# Tuning a nanobody against acylphosphatase

The target is acylphosphatase from Bacteroidota: MLRHYNITVKGRVQGVAFRFNAQAEASKLDLTGYVKNLADGDVYIEAEGDEEKINKFINWCYVGPRLAQVQEVIAEESETKGFQTFELKR

The starting nanobody, numbered sequentially along its chain: QVQLQESGGGLVQAGGSLRLSCAASGISIRGQIVAWYRQTPGKQRERIAIIMYRDVKKYVDSVKGRFTISRDDAKNTMYLQMNSLIPEDTAVYYCNLIALYRGRLGHFWGRGTQVTVSS

This is the structural model for those sequences.
Amino acid sequence: MLRHYNITVKGRVQGVAFRFNAQAEASKLDLTGYVKNLADGDVYIEAEGDEEKINKFINWCYVGPRLAQVQEVIAEESETKGFQTFELKR
Amino acid sequence: QVQLQESGGGLVQAGGSLRLSCAASGISIRGQIVAWYRQTPGKQRERIAIIMYRDVKKYVDSVKGRFTISRDDAKNTMYLQMNSLIPEDTAVYYCNLIALYRGRLGHFWGRGTQVTVSS
Repeated sequence: MLRHYNITVKGRVQGVAFRFNAQAEASKLDLTGYVKNLADGDVYIEAEGDEEKINKFINWCYVGPRLAQVQEVIAEESETKGFQTFELKR
Repeated sequence: QVQLQESGGGLVQAGGSLRLSCAASGISIRGQIVAWYRQTPGKQRERIAIIMYRDVKKYVDSVKGRFTISRDDAKNTMYLQMNSLIPEDTAVYYCNLIALYRGRLGHFWGRGTQVTVSS
């Protein structure tokens, strides 16, 4: 069943290739949606797909790429939007 | 209702070993982040061992080489093997589960088990 989660990643997570690596991980997990940097320093993600695969993606977000210092991950389900790809947004 | 319950704590002499267990009910631990924390009176709870994505295990320096976190998903249970115990390991030990539950990412905690290491 298609599920949708809004995900916020807090910490030293911008300028560490977080978005590039998140796109790669989401694609490996057959997820659609997008990842973007927020003005407050957070990384924001909307992810759609199988809930088990979204859970694996969220678990990856707690680790992040090697240079990231992830302090907190917040995730909440919302209505599906029907994304076709997983986009890296600037 | 999600519940985590630790067992296996107690009094042990320095140099000894102890194995803690944490059984989960109301949720599966399969594929989830699991961890052990400890707390001494007057200090903040410290994460000492964690199993992360792709079974990556991490430990704080004070326990590395002496403690081993593990899990048995079929029994819905996580473990902490504690070897070469020293009095500084005396603390209440808590298991922790990070999991999606009812549409949110949550932290679930056990009630804690006392470990006392005597010299």

All structures here are computed, so every effect on binding is a prediction rather than a measurement.

## Y53N/R104N

The binder's Y53, in CDR2, hydrogen-bonds to target E25 and lies against K56, N59 and W60. Its R104, in CDR3, forms a salt bridge with target E76. Would two asparagines be expected to raise or lower binding?

Lower it, most likely, and by a lot. The mutant cannot be placed reliably on the target. Losing the aromatic ring, the positive charge or both could be responsible.

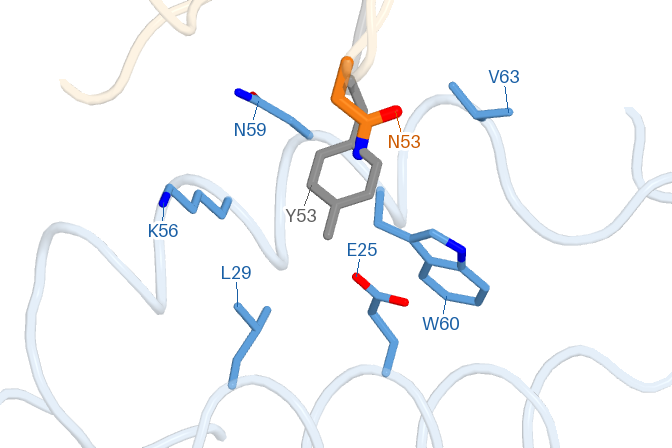
Y53N near target E25, K56, N59 and W60, with the old side chain gray, the new one orange and the target's residues blue. In every panel, a dashed line is a polar contact in that particular model; the text goes by what most predictions agree on, which may be fewer bonds.

## I33T/R104H

The binder's I33, in CDR1, rests on target N59 and Y62, while its R104 pairs with target E76. Could threonine and histidine weaken the modeled interaction?

Yes, they likely weaken it greatly. Binder T33 hydrogen-bonds to target N59 but leaves Y62, and binder H104 touches target E76 without a salt bridge. The new polar contacts apparently cannot repay those losses.

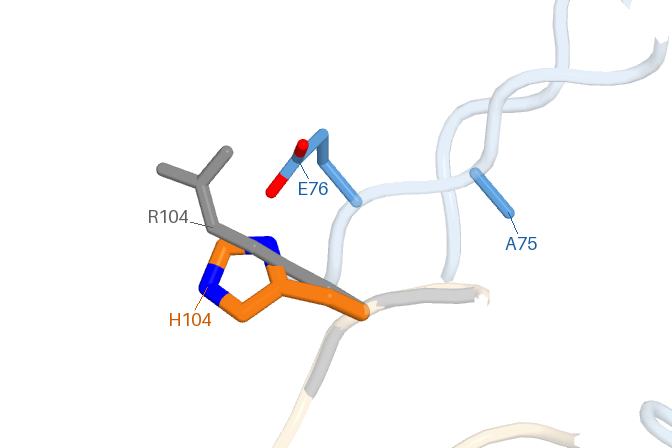
R104H beside target A75 and E76.

## M52P/K57T

In the binder's CDR2, M52 sits against target Y62 and V63, while K57 has no lasting contact. Is this mutant expected to bind better than the starting design?

Yes, predicted binding improves, and both mutations are kept. Binder P52 touches the same residues as methionine, and T57 stays clear of the target, so these contacts do not explain the gain. Proline may stiffen the loop, but either mutation could be responsible.

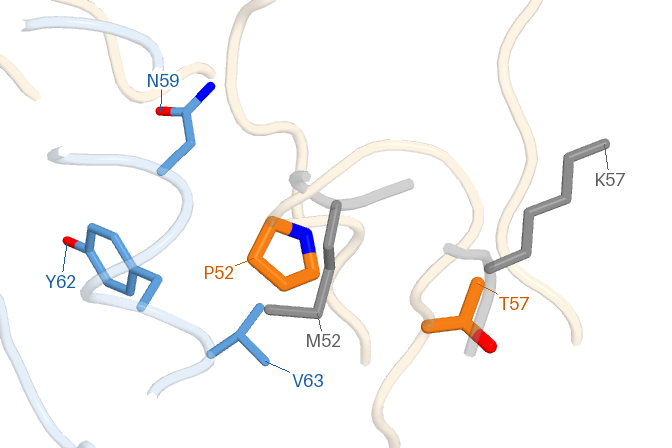
M52P/K57T with target N59, Y62 and V63.

## I33V/Y53L

The binder's I33 touches target N59 and Y62, and its Y53 now leans on target N59 and V63. Which way do two smaller hydrophobic side chains shift predicted affinity?

Downward; it likely drops steeply. No dependable bound structure emerges. Trimming isoleucine may loosen the fit against target Y62, though this mutant alone cannot separate the two effects.

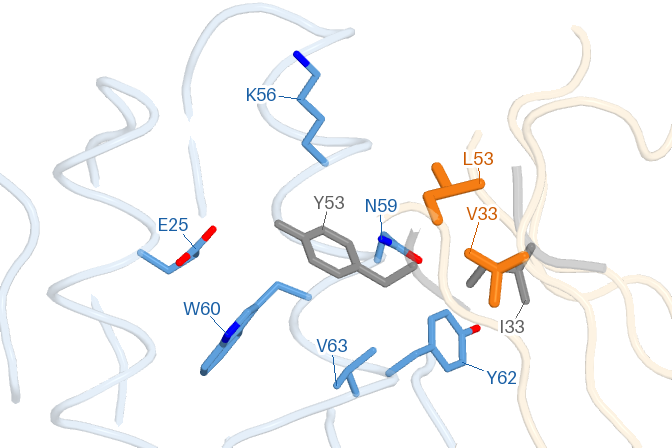
I33V/Y53L near target N59, W60, Y62 and V63.

## Q32N/Y53L

The binder's Q32, in CDR1, only grazes target N55, and its Y53 lies on target N59 and V63. Is this pair expected to make the nanobody a weaker binder?

No, a stronger one is predicted, and it becomes the best design so far. Binder N32 still just brushes target N55, while binder L53 reaches target W60 as well as N59 and V63. Leucine may fit this helix surface well. Since both Y53L mutants share that residue, the previous loss more plausibly involves I33V.

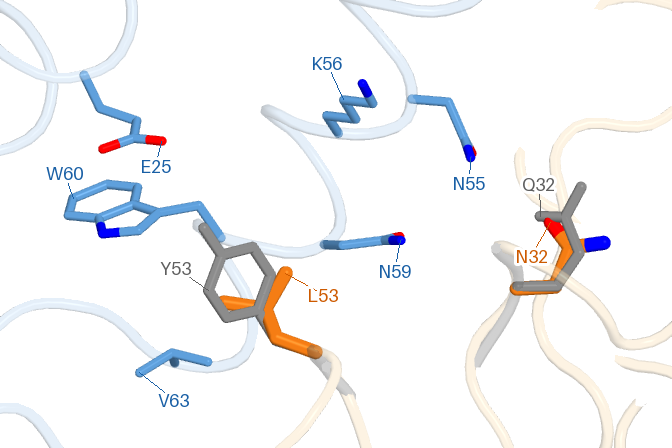
Q32N/Y53L with target N55, N59, W60 and V63.

## R30S/G106R

Neither R30 in the binder's CDR1 nor G106 in its CDR3 touches the target consistently. Are these mutations predicted to raise or lower binding?

Raise it, most likely, and both carry forward. Neither new residue makes a lasting contact, so the cause is unclear. Relocating a positive charge or changing loop flexibility might help indirectly.

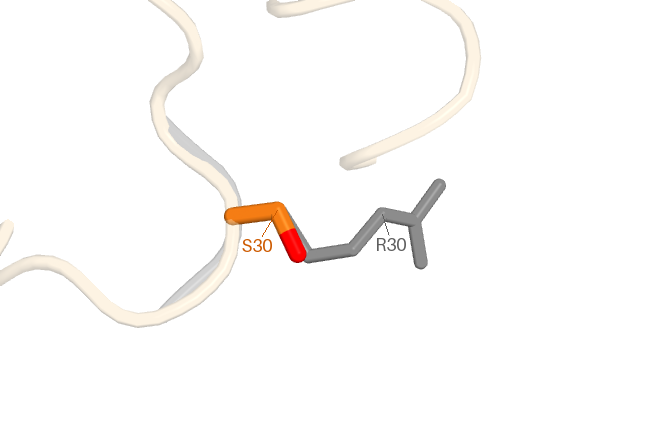
R30S, with no target residue near enough to draw.

## L53D/L100P

The binder's L53 covers target N59, W60 and V63, and its L100, in CDR3, nestles against target Y5, N55 and I58. Could aspartate and proline weaken the modeled interaction?

Yes, a large loss is expected. Binder D53 lets go of the target, and P100 only skims target Y5 and N55. The backbone of binder G31 also loses its hydrogen bond to target N55. A charge probably suits the first, largely nonpolar patch poorly, while proline lacks leucine's reach into the second.

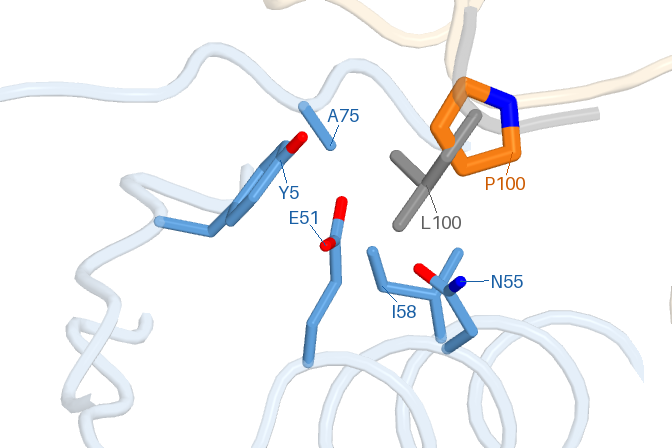
L100P near target Y5, N55 and I58.

## G103Q

G103, in the binder's CDR3, hydrogen-bonds to target E77, backbone to backbone. Does glutamine improve on the best design so far?

No, predicted binding declines sharply, and the mutant's placement is uncertain. Glycine can adopt backbone angles that strain other residues, and the loop may need that freedom to meet the target strand.

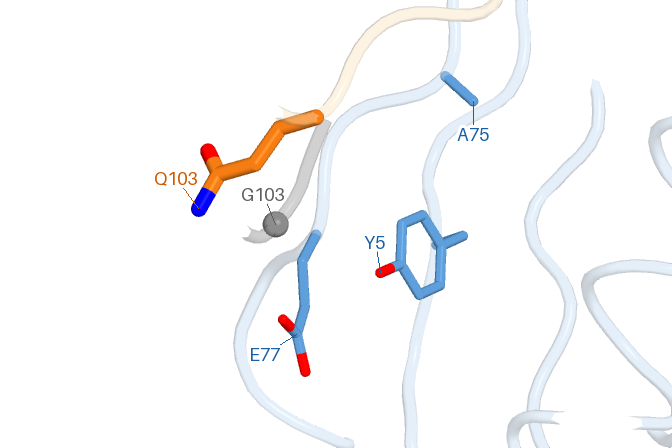
G103Q beside target Y5, A75 and E77.

## R104Y

The binder's R104 lies along target E76 and forms a salt bridge with it. In which direction does tyrosine move computed affinity?

Downward; a large drop is likely. Tyrosine still touches the glutamate but cannot pair with its charge. Histidine showed the same pattern, and this single mutation suggests that the positive charge matters.

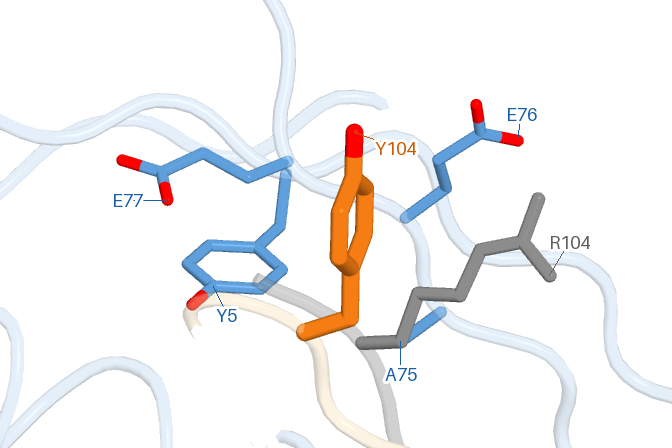
R104Y with target A75, E76 and E77.

## L100Q/G103I

The binder's L100 contacts target Y5, N55 and I58, and its G103 bonds to the backbone of target E77. Is this mutant expected to be a weaker binder?

Yes, much weaker by prediction, with no trustworthy complex to inspect. Glutamine brings a polar group to a largely hydrophobic site, though losing the glycine might be enough by itself.

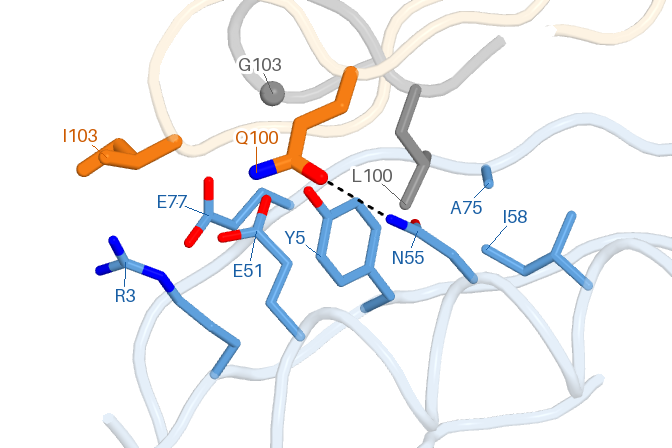
L100Q/G103I among target Y5, N55, I58 and E77.

## P52K/L53P

The binder's P52 rests on target Y62 and V63, and its L53 on target N59, W60 and V63. Would lysine and proline be expected to raise or lower binding?

Lower it substantially, most likely. Binder K52 hydrogen-bonds to the backbone of target Y62, but binder P53 misses target W60. Elsewhere, the binder's R54 gains a salt bridge to target E25, while its framework R47 loses a hydrogen bond to the backbone of target V70. Snug nonpolar packing seems worth more here than the added polar contacts.

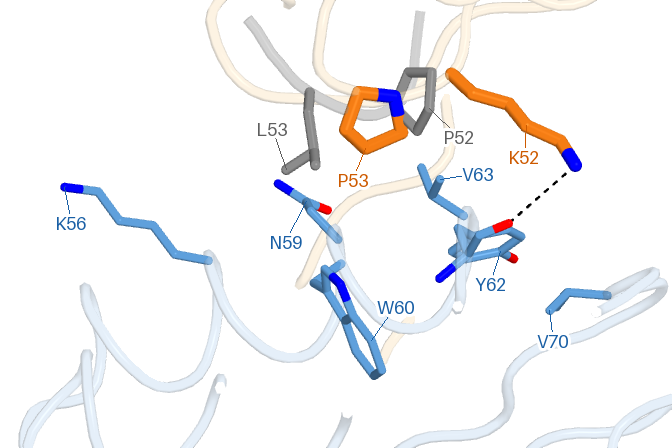
P52K/L53P near target N59, W60, Y62 and V63.

## V56I/L100S

The binder's V56, in CDR2, touches target V63, and its L100 meets target Y5, N55 and I58. Could these mutations weaken the predicted interaction?

Yes, they likely weaken it severely, and no convincing bound arrangement appears. Serine is probably too small and polar to replace leucine, although the bulkier isoleucine may also contribute.

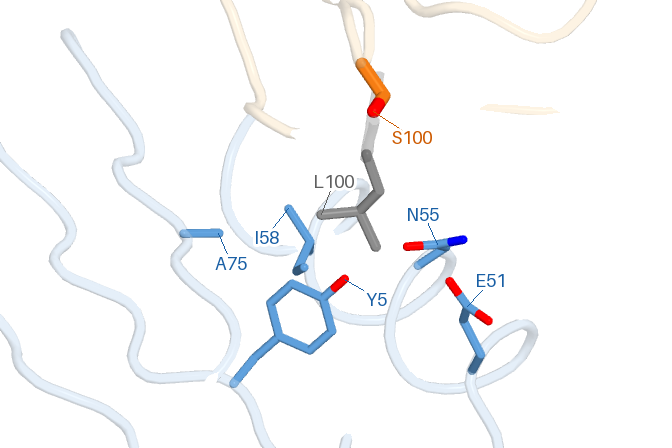
L100S beside target Y5, N55 and I58.

## L100W/G103H

Here rings replace the binder's L100, which sits on target Y5, N55 and I58, and its G103, which bonds to target E77. Does the added bulk improve predicted binding?

No, modeled binding falls far below that of the best design so far. The new contacts cannot be assigned reliably. Tryptophan may be too large for the site, and histidine may hinder a turn that glycine allows.

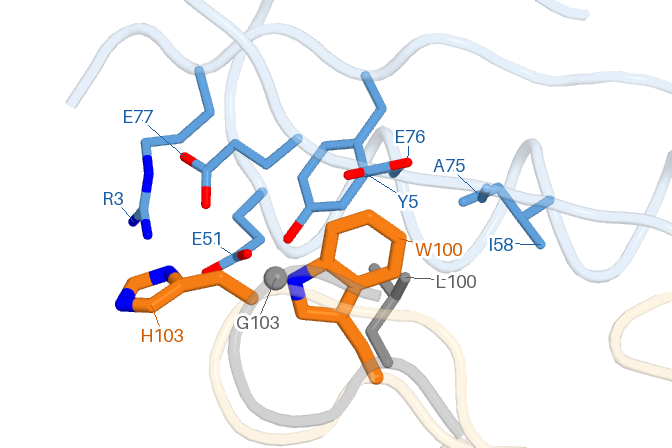
L100W/G103H laid onto the earlier design's pose, near target Y5, I58 and E77.

## L105Y

L105, in the binder's CDR3, presses against target I58, V73 and A75 and shares a backbone hydrogen bond with A75. Which way does tyrosine shift predicted affinity?

Downward, and likely a long way. Tyrosine keeps those contacts and adds a hydrogen bond to target N59. However, binder L53 loses target W60, and binder R47 switches its hydrogen bond from the target's V70 backbone to Y62. The larger ring may nudge the rest of the interface out of place.

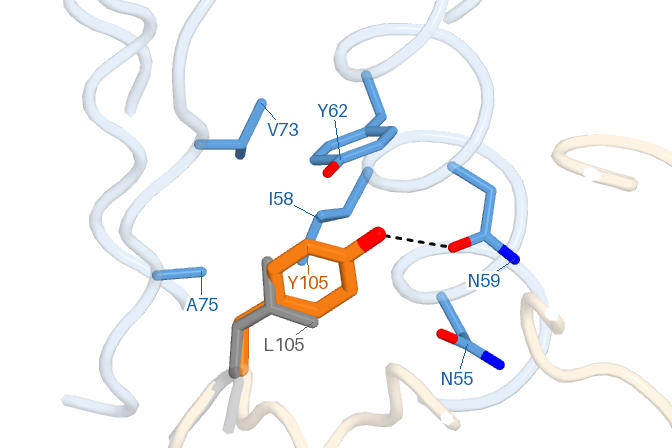
L105Y with target I58, N59, V73 and A75.

## N32F/L105Y

The binder's N32 lightly brushes target N55 and N59, and its L105 sits against target I58, V73 and A75. Are aromatic rings at both positions predicted to make a weaker binder?

Yes, a far weaker one is expected, and its position on the target is unresolved. Phenylalanine evidently fails to rescue L105Y, but its own effect is unknown.

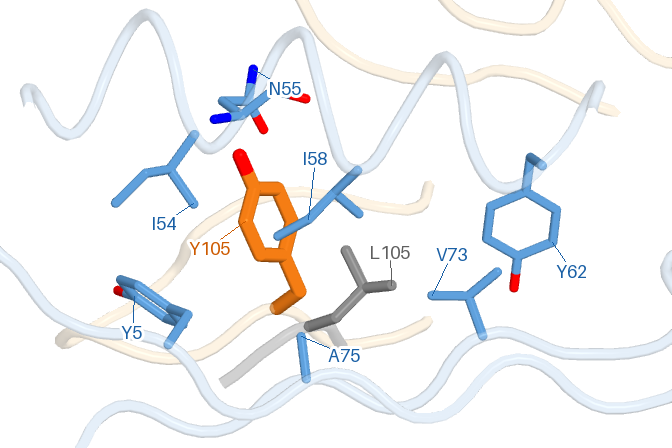
L105Y in the double mutant, laid onto the earlier design's pose near target I58, V73 and A75.

## K58I

The binder's K58, in CDR2, leans on target V63. Would isoleucine be expected to raise or lower binding?

Raise it, most likely, and the mutation is kept. The new side chain only grazes target Y62, so contacts do not account for the gain. Removing a charge beside a hydrophobic patch may help.

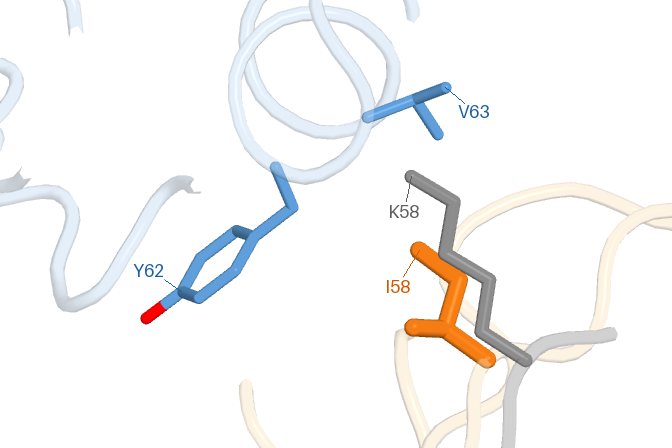
Binder K58I near target Y62 and V63.

## What this target wants

The best design overall carries R30S/Q32N/M52P/Y53L/K57T/K58I/G106R. Its interface is modeled with confidence, and it is predicted to bind far better than the starting nanobody.

Its sequence is: QVQLQESGGGLVQAGGSLRLSCAASGISISGNIVAWYRQTPGKQRERIAIIPLRDVTIYVDSVKGRFTISRDDAKNTMYLQMNSLIPEDTAVYYCNLIALYRGRLRHFWGRGTQVTVSS

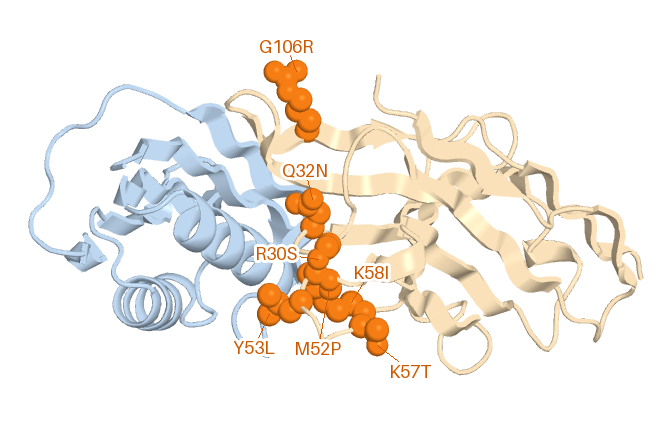
The final complex, with the target pale blue, the binder pale orange and the side chains that differ from the start as orange spheres.

The predictions favor compact nonpolar side chains along the target helix spanning N55 to V63. The binder's I33, I50 and I98 meet target Y62, while its P52, L53 and V56 gather around target V63. Leucines at binder positions 100 and 105 bridge target I58 and the neighboring strands.

Hydrogen bonds frame this packing. The binder's G103 and L105 pair with the backbone of target E77 and A75, its G31 bonds to target N55 and N59, and its R47 reaches the backbone of target V70 and Q71. Glycine is favored at binder position 103 and arginine at 104, although the salt bridge to target E76 is not among the final model's main contacts.

The predictions argue against adding a side chain at binder position 103, removing the charge at 104 or placing tyrosine at 105. More tentatively, because the evidence comes from double mutants, they disfavor shrinking I33, putting charges at 52 or 53, and replacing L100. The predicted gains come from reshaping CDR2 and the edges of the interface while keeping the CDR3 residues that grip the target.